User: The target is a bacterial response regulatory domain-containing protein.

Target sequence: MPGGRLVSGGGAGGAGGAGGGGAGTAHPAATVLVVDDEAPLRRVLERALTREGFRVLSAASAEAAYELLGTEQPDAILLDIHLPTMSGLSLYLAVLARWPALTGRIAIVTGDAEAEEVSAWLARNPCPLIRKPFDLRQITAWIASVLRWRGEQAGNG

Starting minibinder sequence: MSKRERFREKLRELSPELLELLDKWEKWLEENGEKFNMKSYFKFIKEQGIKSPVAEDFFVLLAMSFPNIDDQ

A model of the two together, with the target as the first chain:
């Protein structure tokens, strides 16, 4: 089964060694890429996630995000569907084709999850989804689950 | 057959619009001295003012067919 369907099991895998408490750890900060063309939302997310100890990268377009991924290796991506020039759904597919290790590490952020076209796409491309409006705790919980899964794979490896 | 020739044949089978886009991009690359990579594709669609489902499909197909397009 290719793909990030393991996200649903992230909680069951429990604590990766690095995930507990967090205080006093020497582990490198995890990197989160935020892709959204709304500058105020990007800044709120950047500040909030930085406060949580993440390194945050931002892109205002699909092109900028794709180029960043050529030189950066984020641990998690928050990807808005509505981007200038092209759909975030097209970016999602291109990114996974180029970097399949990101499967399960990209969450689609949208207010349109129940629109028929988006729902049909998600049925064919099951992936993490975060609906707007959202609570920042919802986002950090999802990122933590992704990092616990990564820690389990690295620890088991 | 080179990887680019195989890509061209795949586009020909899928739709004439995708093949036409490839022809336009390759001509633009030659005219501008640019390399066949994703950065030049983004530059091309931006400079030509292209915003279409065909260009989005092309982007995905390009990424799928050349996962190392930006490597040396």
């Amino acid at each position: 089964m290719p793909g990030g369907r393991l996200v649903s099991g992230g909680g069951a895998g429990g604590a990766g060694g690095a995930g507990g408490g967090g205080a006093g750890t020497a582990h490198p900060a995890a990197t989160v890429l935020v892709v959204d063309d709304e500058a105020p939302l990007r800044r709120v997310l950047e500040r909030a996630l930085t406060r949580e100890g993440f390194r945050v990268l931002s892109a205002a377009s699909a092109e900028a995000a794709y180029e960043l991924l050529g030189t950066e290796q984020p641990d998690a991506i928050l990807l808005d569907i509505h981007l200038p020039t092209m759909s975030g759904l097209s970016l999602y597919l291109a990114v996974l084709a180029r970097w399949p290790a990101l499967t399960g590490r990209i969450a689609i952020v949208t207010g349109d999850a129940e629109a028929e076209e988006v729902s049909a796409w998600l049925a064919r491309n099951p992936c993490p989804l975060i609906r707007k409006p959202f609570d920042l705790r919802q986002i950090t919980a999802w990122i933590a689950s992704v990092l616990r899964w990564r820690g389990e794979q690295a620890g088991n490896g | 057959m080179s990887k680019r020739e195989r890509f061209r044949e795949k586009l020909r089978e899928l739709s004439p619009e995708l093949l036409e886009l490839l022809d336009k991009w390759e001509k633009w690359l030659e005219e501008n001295g640019e390399k066949f990579n994703m950065k030049s594709y983004f530059k091309f669609i931006k400079e030509q003012g292209i915003k279409s489902p065909v260009a989005e499909d092309f982007f995905v197909l390009l990424a799928m067919s050349f996962p190392n397009i930006d490597d040396q």

Model: All structures and binding effects described here come from computational prediction, not from measurement.

User: In the first trial, is F to H at binder position 42 predicted to be tolerated without loss of affinity?

Model: No, much of the predicted affinity is lost. F42, in the binder's third helix, rests against target E63, Y66 and M86, whereas the histidine variant cannot be placed reliably. A smaller, more polar ring probably suits this largely nonpolar patch less well. The starting design remains the parent sequence.

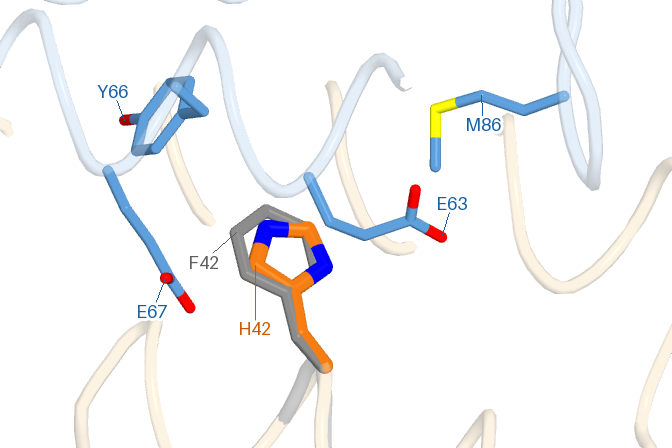
F to H at 42, overlaid on the parent's pose near target E63, Y66 and M86, with the old side chain gray, the new one orange and target residues blue. Dashes in these pictures mark polar contacts in a single prediction; the text counts only contacts that most of the models share.

User: Is the predicted effect of F to I at position 59 positive, negative, or null?

Model: Negative, so F59 stays. From the fourth helix, it lies against target Y66, M86, L91 and A94. Isoleucine leaves the binding arrangement uncertain, suggesting that a short, branched hydrophobic group cannot stand in for the broad ring.

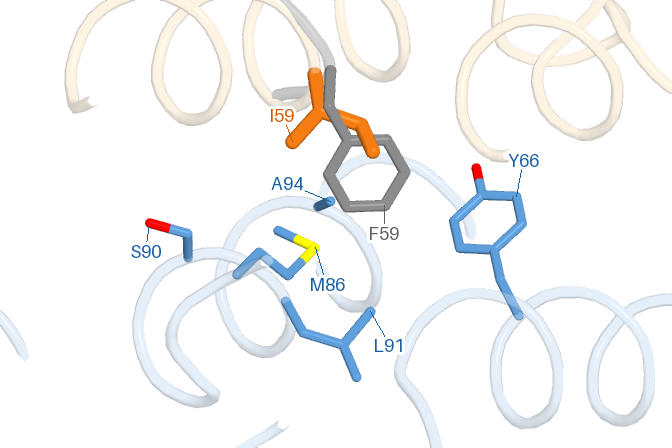
F to I at 59, with target Y66, M86, L91 and A94.

User: Is modelled binding impaired by I to Y at position 45?

Model: Not at all; it's enhanced. I45, in the third helix, has no lasting contact with the target. Tyrosine reaches target T85 and M86 and hydrogen-bonds to the T85 backbone, while binder E56 gains a hydrogen bond to target S87. The longer, hydroxyl-tipped side chain seems to suit this loop. This variant becomes the parent sequence.

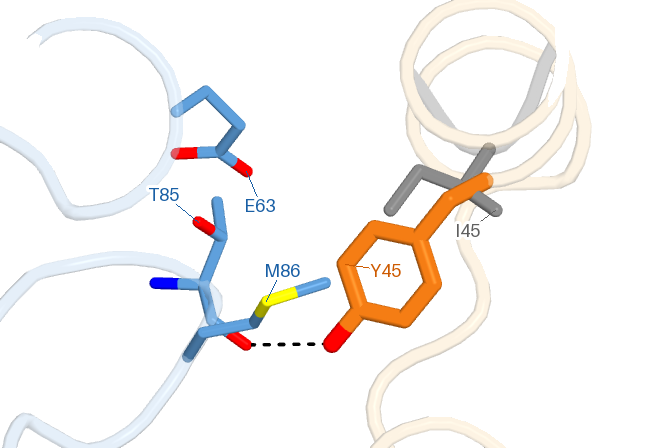
I to Y at 45, with target E63, T85 and M86.

User: Is E to D at position 56 expected to make this binder stickier?

Model: No, it is predicted to be less sticky, and E56 is retained. Both acids, in the fourth helix, touch target M86 and hydrogen-bond to S90 and the S87 backbone. The shorter aspartate lacks glutamate's additional bond to S87, which may account for the drop.

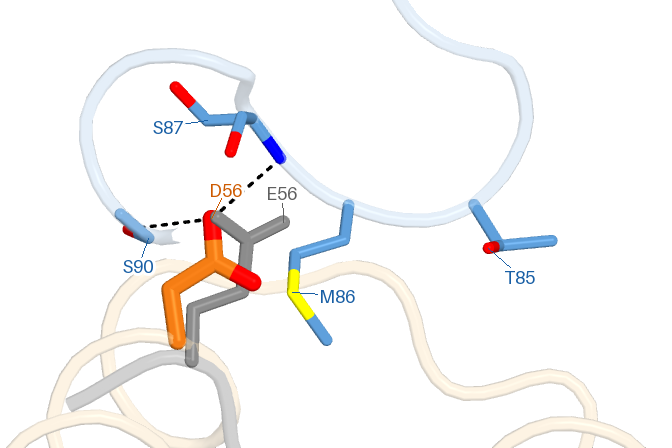
E to D at 56, with target M86, S87 and S90.

User: I was wondering whether combining F to L at 42, F to L at 59, V to I at 60 and A to W at 63 weakens predicted binding.

Model: Yes, the model gives a much weaker binder, with no dependable placement. Both rings that meet target Y66 and M86 are gone. Meanwhile, larger side chains replace binder V60, against target S90 and L93, and binder A63, against target A94. Lost packing and crowding are both plausible, but cannot be separated. The parent sequence stands.

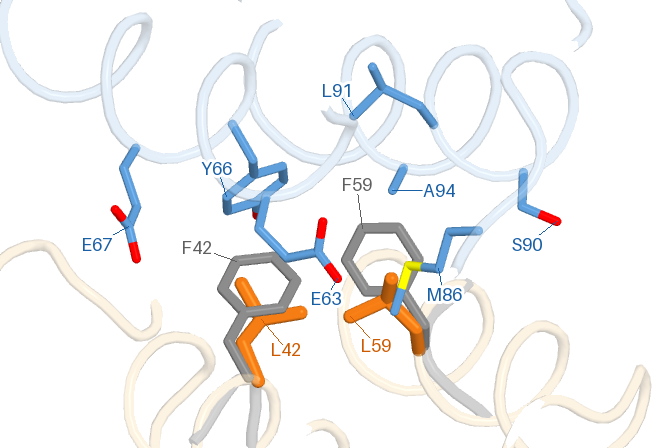
F to L at 42 and 59, overlaid on the parent's pose near target Y66, M86 and A94.

User: Is M to K at position 64 tolerated without loss of predicted affinity?

Model: Yes, and predicted affinity even improves, making this the new parent sequence. Methionine and lysine both lean from the fourth helix onto target A97, so the contacts don't explain the gain. Lysine may suit a partly exposed spot, packing with its hydrocarbon stem while its charge stays in water.

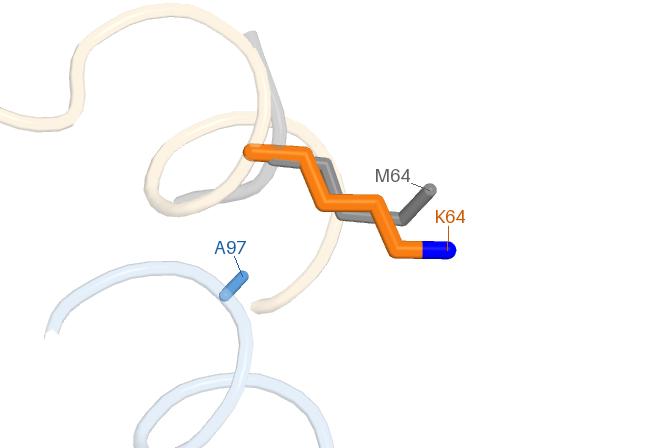
M to K at 64, with target A97.

User: Taken together, do F to H at 42, K to Q at 51, E to Q at 56 and I to R at 69 have a positive, negative, or null predicted effect?

Model: Roughly null, but the binder sits differently on the target. In the parent, F42 meets target E63 and Y66, the loop residue K51 meets T85, and E56 engages M86, S87 and S90. Their replacements hold no persistent contacts, and position 69 has none before or after. The tie therefore says little about what the original arrangement tolerates, and the variant is set aside.

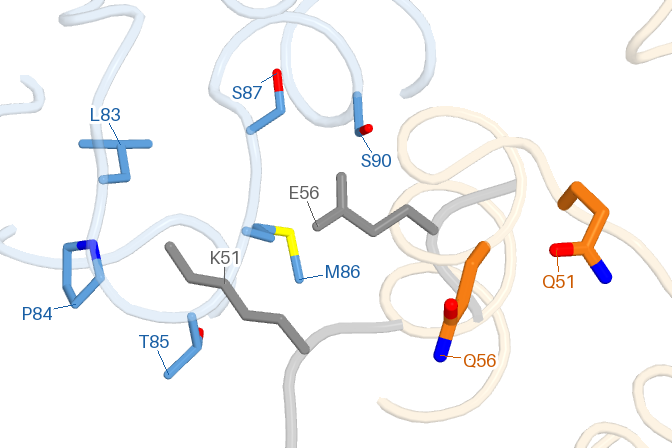
E to Q at 56 and K to Q at 51, with target T85, M86, S87 and S90.

User: Is predicted binding impaired by K to R at 51, F to S at 59, V to F at 60 and A to Q at 63?

Model: Yes, severely, and no convincing complex emerges. Arginine keeps the charge beside target T85, but serine removes the ring against Y66 and M86, and bulkier groups replace the small ones facing L93 and A94. The fourth helix probably no longer fits, though no single replacement can be blamed. None is kept.

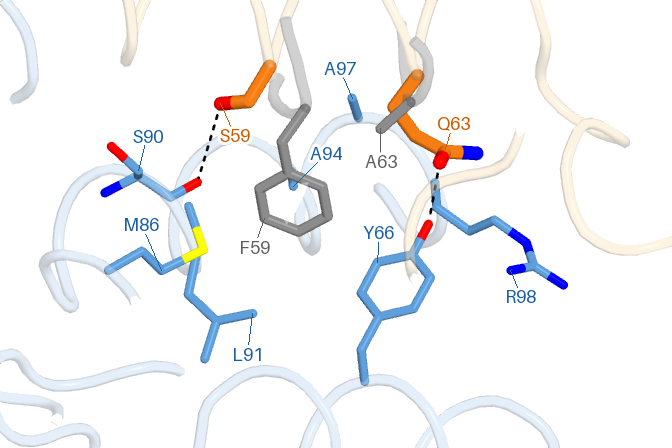
A to Q at 63 and F to S at 59, with target Y66, M86, A94 and A97.

User: Do M to Y at 38, E to L at 56, F to W at 59 and V to N at 60 make the modelled binder stickier?

Model: No, far less sticky in the model, and its position is unresolved. Binder M38 normally touches target Y66. Leucine cannot make E56's hydrogen bonds to the target serines, tryptophan needs more room than F59, and asparagine brings polarity to the spot facing target L93. Any of these changes could contribute, and the parent sequence is unchanged.

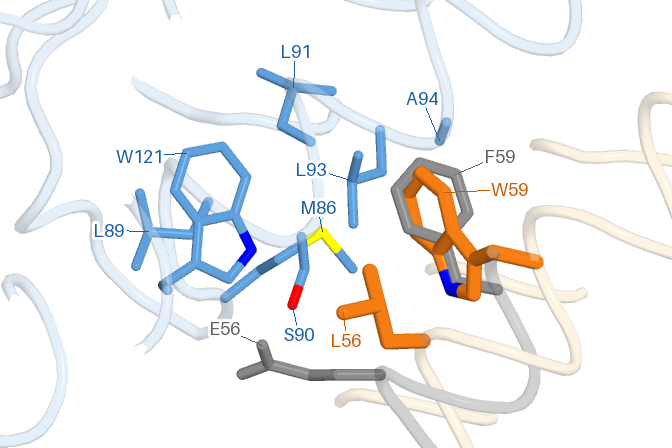
F to W at 59 and E to L at 56, with target M86, S90, L91 and A94.

User: Might you tell me whether W to Y at 25, Y to I at 45, Q to N at 48 and E to D at 56 give a weaker binder in the predictions?

Model: Not weaker; it is predicted to be stronger, in fact. Positions 25 and 48, in the second and third helices, make no sustained target contact either way. Restoring I45 gives up the bond to target T85 and leaves only a glancing touch on M86. D56 again bonds to S90 and the S87 backbone, without the extra S87 bond.

Binder F42 gains contact with target A62 and M86, so better seating of that ring may offset those losses. Since D56 alone was unfavorable earlier, the credit belongs to the combination, which becomes the parent sequence.

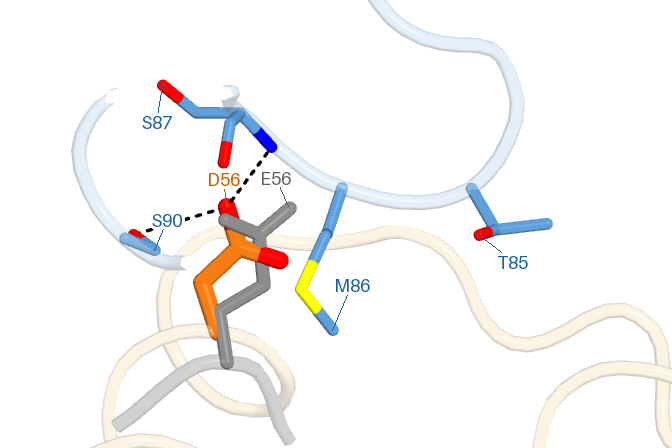
E to D at 56, with target T85, M86, S87 and S90.

User: Are K to R at 46, K to Q at 51, A to G at 63 and P to N at 67 tolerated without loss of computed affinity?

Model: No, computed affinity falls sharply, and all are dropped. R46 preserves the salt bridge to target E63. Q51 still touches T85 but loses lysine's hydrogen bond to the P84 backbone, and G63 loses the contact with A94. Where proline only grazed target A97 and R98, N67 touches R98 and forms a backbone hydrogen bond with it, but the salt bridges from binder D70 and D71 to R98 disappear. The losses apparently outweigh that gain.

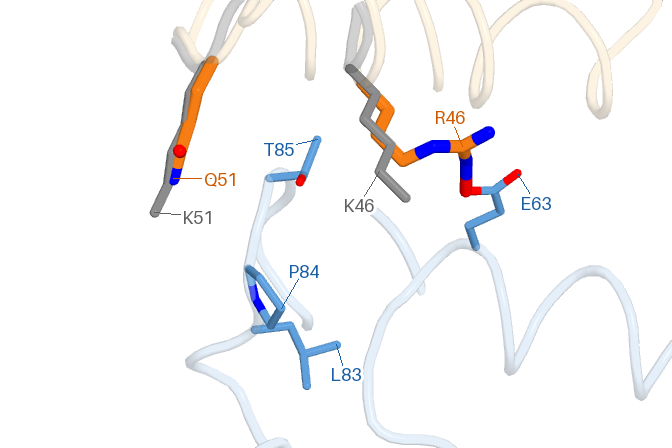
K to Q at 51 and K to R at 46, with target E63, P84 and T85.

User: On this parent sequence, is the predicted effect of F to H at position 42 positive, negative, or null?

Model: Strongly negative, so F42 stays. Phenylalanine spans target A62, E63, Y66 and M86, while histidine holds on to none of them and the binder shifts. This again suggests that a nonpolar ring anchors this arrangement.

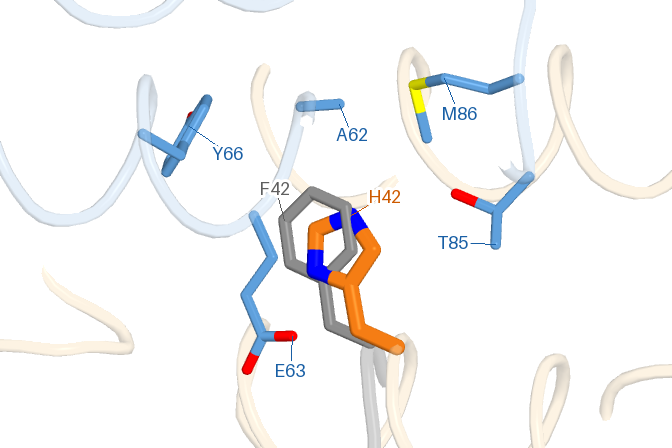
F to H at 42, with target A62, E63, Y66 and M86.

User: Is modelled binding impaired by D to E at position 70?

Model: No, it's essentially preserved. D70, in the binder's tail, forms a salt bridge with target R98 that glutamate does not maintain. That bridge seems dispensable, perhaps because binder D71 also pairs with R98. With no clear gain, D70 is kept.

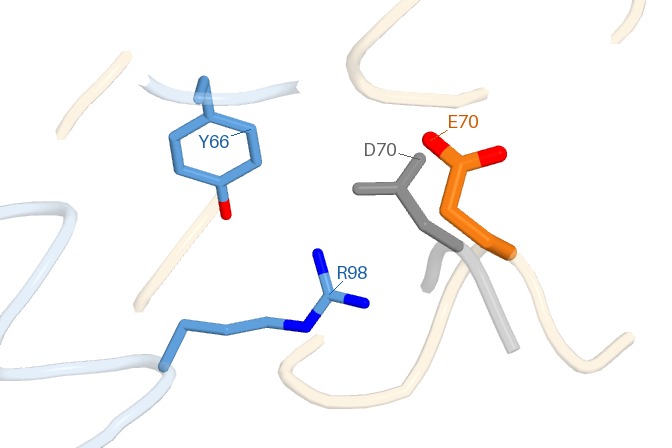
D to E at 70, with target Y66 and R98.

User: Does F to Y at position 42 make this binder stickier in the predictions?

Model: No, it is predicted to be about equally sticky. Tyrosine keeps target A62, E63 and M86, trades Y66 for T85, and hydrogen-bonds to the P84 backbone. The shared six-membered ring probably does the main work, with the hydroxyl bringing no net benefit. The parent sequence keeps F42.

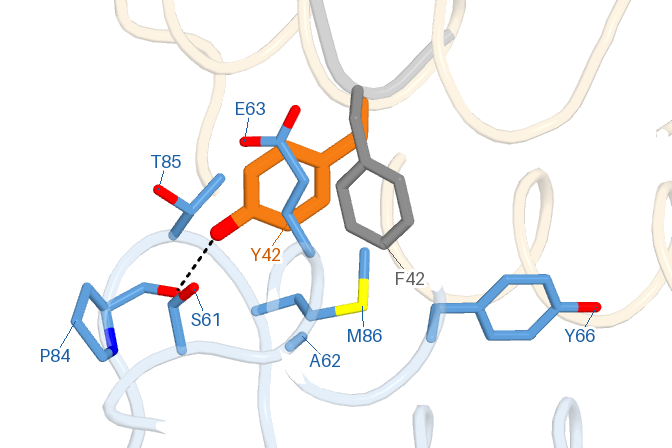
F to Y at 42, with target A62, E63, Y66, P84, T85 and M86.

User: I was wondering whether K to M at position 64 makes this a weaker binder in the model.

Model: Yes, a weaker predicted binder, so K64 stays. Both residues touch target A97, leaving the reason unclear, but the preference for lysine now holds in both directions and in different parent sequences.

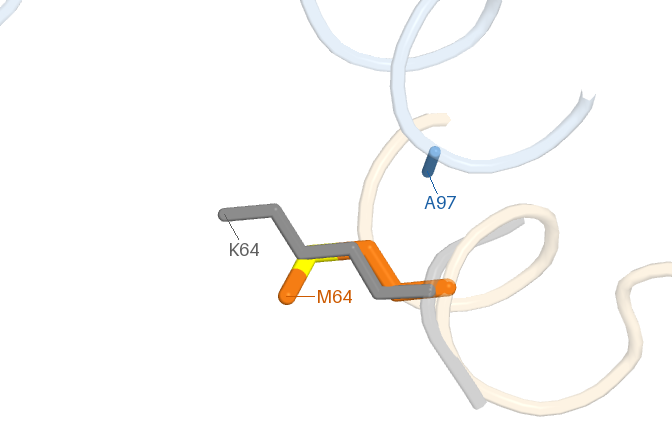
K to M at 64, with target A97.

User: Are F to L at 42, I to L at 45, K to G at 51 and K to S at 64 tolerated without loss of predicted affinity?

Model: No, the predicted loss is large. L42 keeps target E63 and Y66 but misses A62 and M86, and L45 merely brushes M86, as isoleucine did. G51 loses the P84 backbone bond and hardly reaches T85, while S64 only skims A97. A new hydrogen bond from binder D70 to target Y66 apparently cannot make up for the thinner packing. The variant is discarded.

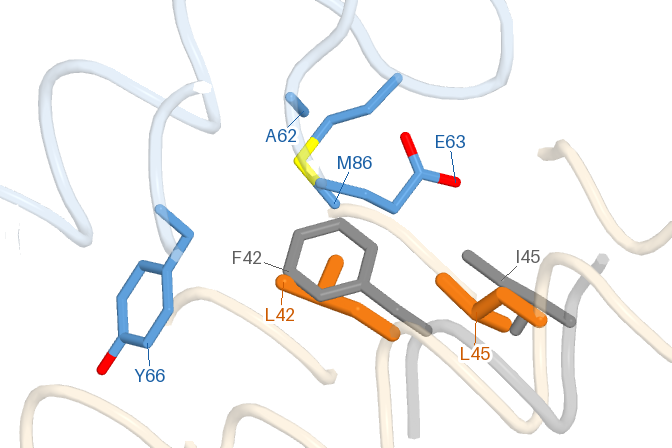
F to L at 42 and I to L at 45, with target A62, E63, Y66 and M86.

User: Is the combined predicted effect of F to Y at 42, D to T at 56, F to M at 59 and V to A at 60 positive, negative, or null?

Model: Strongly negative, with no trustworthy bound arrangement, so the parent sequence stands. Y42 alone was neutral, which points toward the fourth helix. There the variant gives up the acid bonded to target S87 and S90, the ring against Y66, M86 and A94, and some of the bulk facing L93. Their separate shares are unknown.

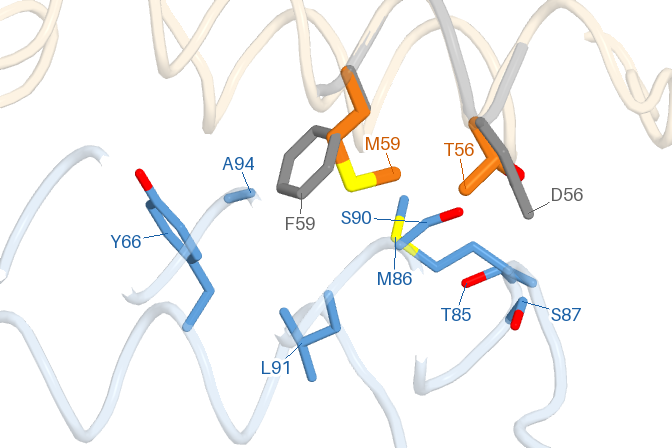
D to T at 56 and F to M at 59, overlaid on the parent's pose near target Y66, M86, S87 and S90.

User: Which design comes out best overall?

Model: The parent sequence from the tenth trial, which is predicted to bind far better than the start and has a confidently modelled interface. It carries W to Y at 25, Q to N at 48, E to D at 56 and M to K at 64.

Its sequence is: MSKRERFREKLRELSPELLELLDKYEKWLEENGEKFNMKSYFKFIKENGIKSPVADDFFVLLAKSFPNIDDQ

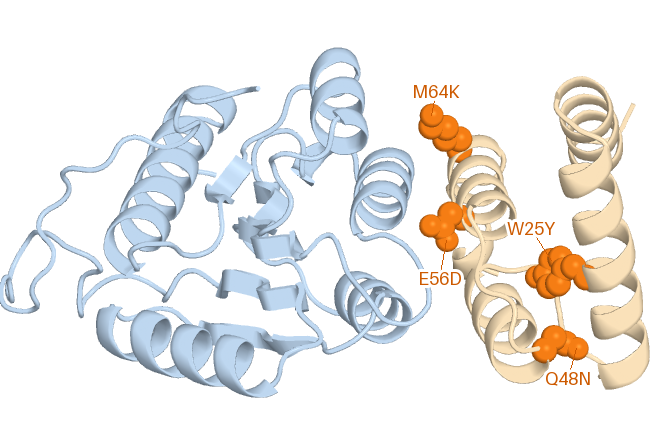
The final complex, with the target pale blue, the binder pale orange and side chains that differ from the start as orange spheres.

User: What does this target want from a binder?

Model: The predictions favor aromatic rings at binder positions 42 and 59, over the patch around target Y66 and M86. Phenylalanine or tyrosine serves at 42, and phenylalanine is the best option tried at 59. They also favor lysine over methionine at 64, beside target A97, and an acid at 56 for target S87 and S90, with the better length apparently depending on the surrounding sequence.

The best design also has compact, nonpolar V60 and A63 against target L93 and A94, though these were only changed in groups. Around the edge, binder M38 touches target Y66, K46 pairs with E63, K51 bonds to the P84 backbone, and D70 and D71 pair with R98, although the D70 bridge looks optional.

The predictions argue against histidine at 42, isoleucine at 59, and changing several of the fourth helix's contact residues at once. They also discourage trading away core packing for an extra hydrogen bond at the edge.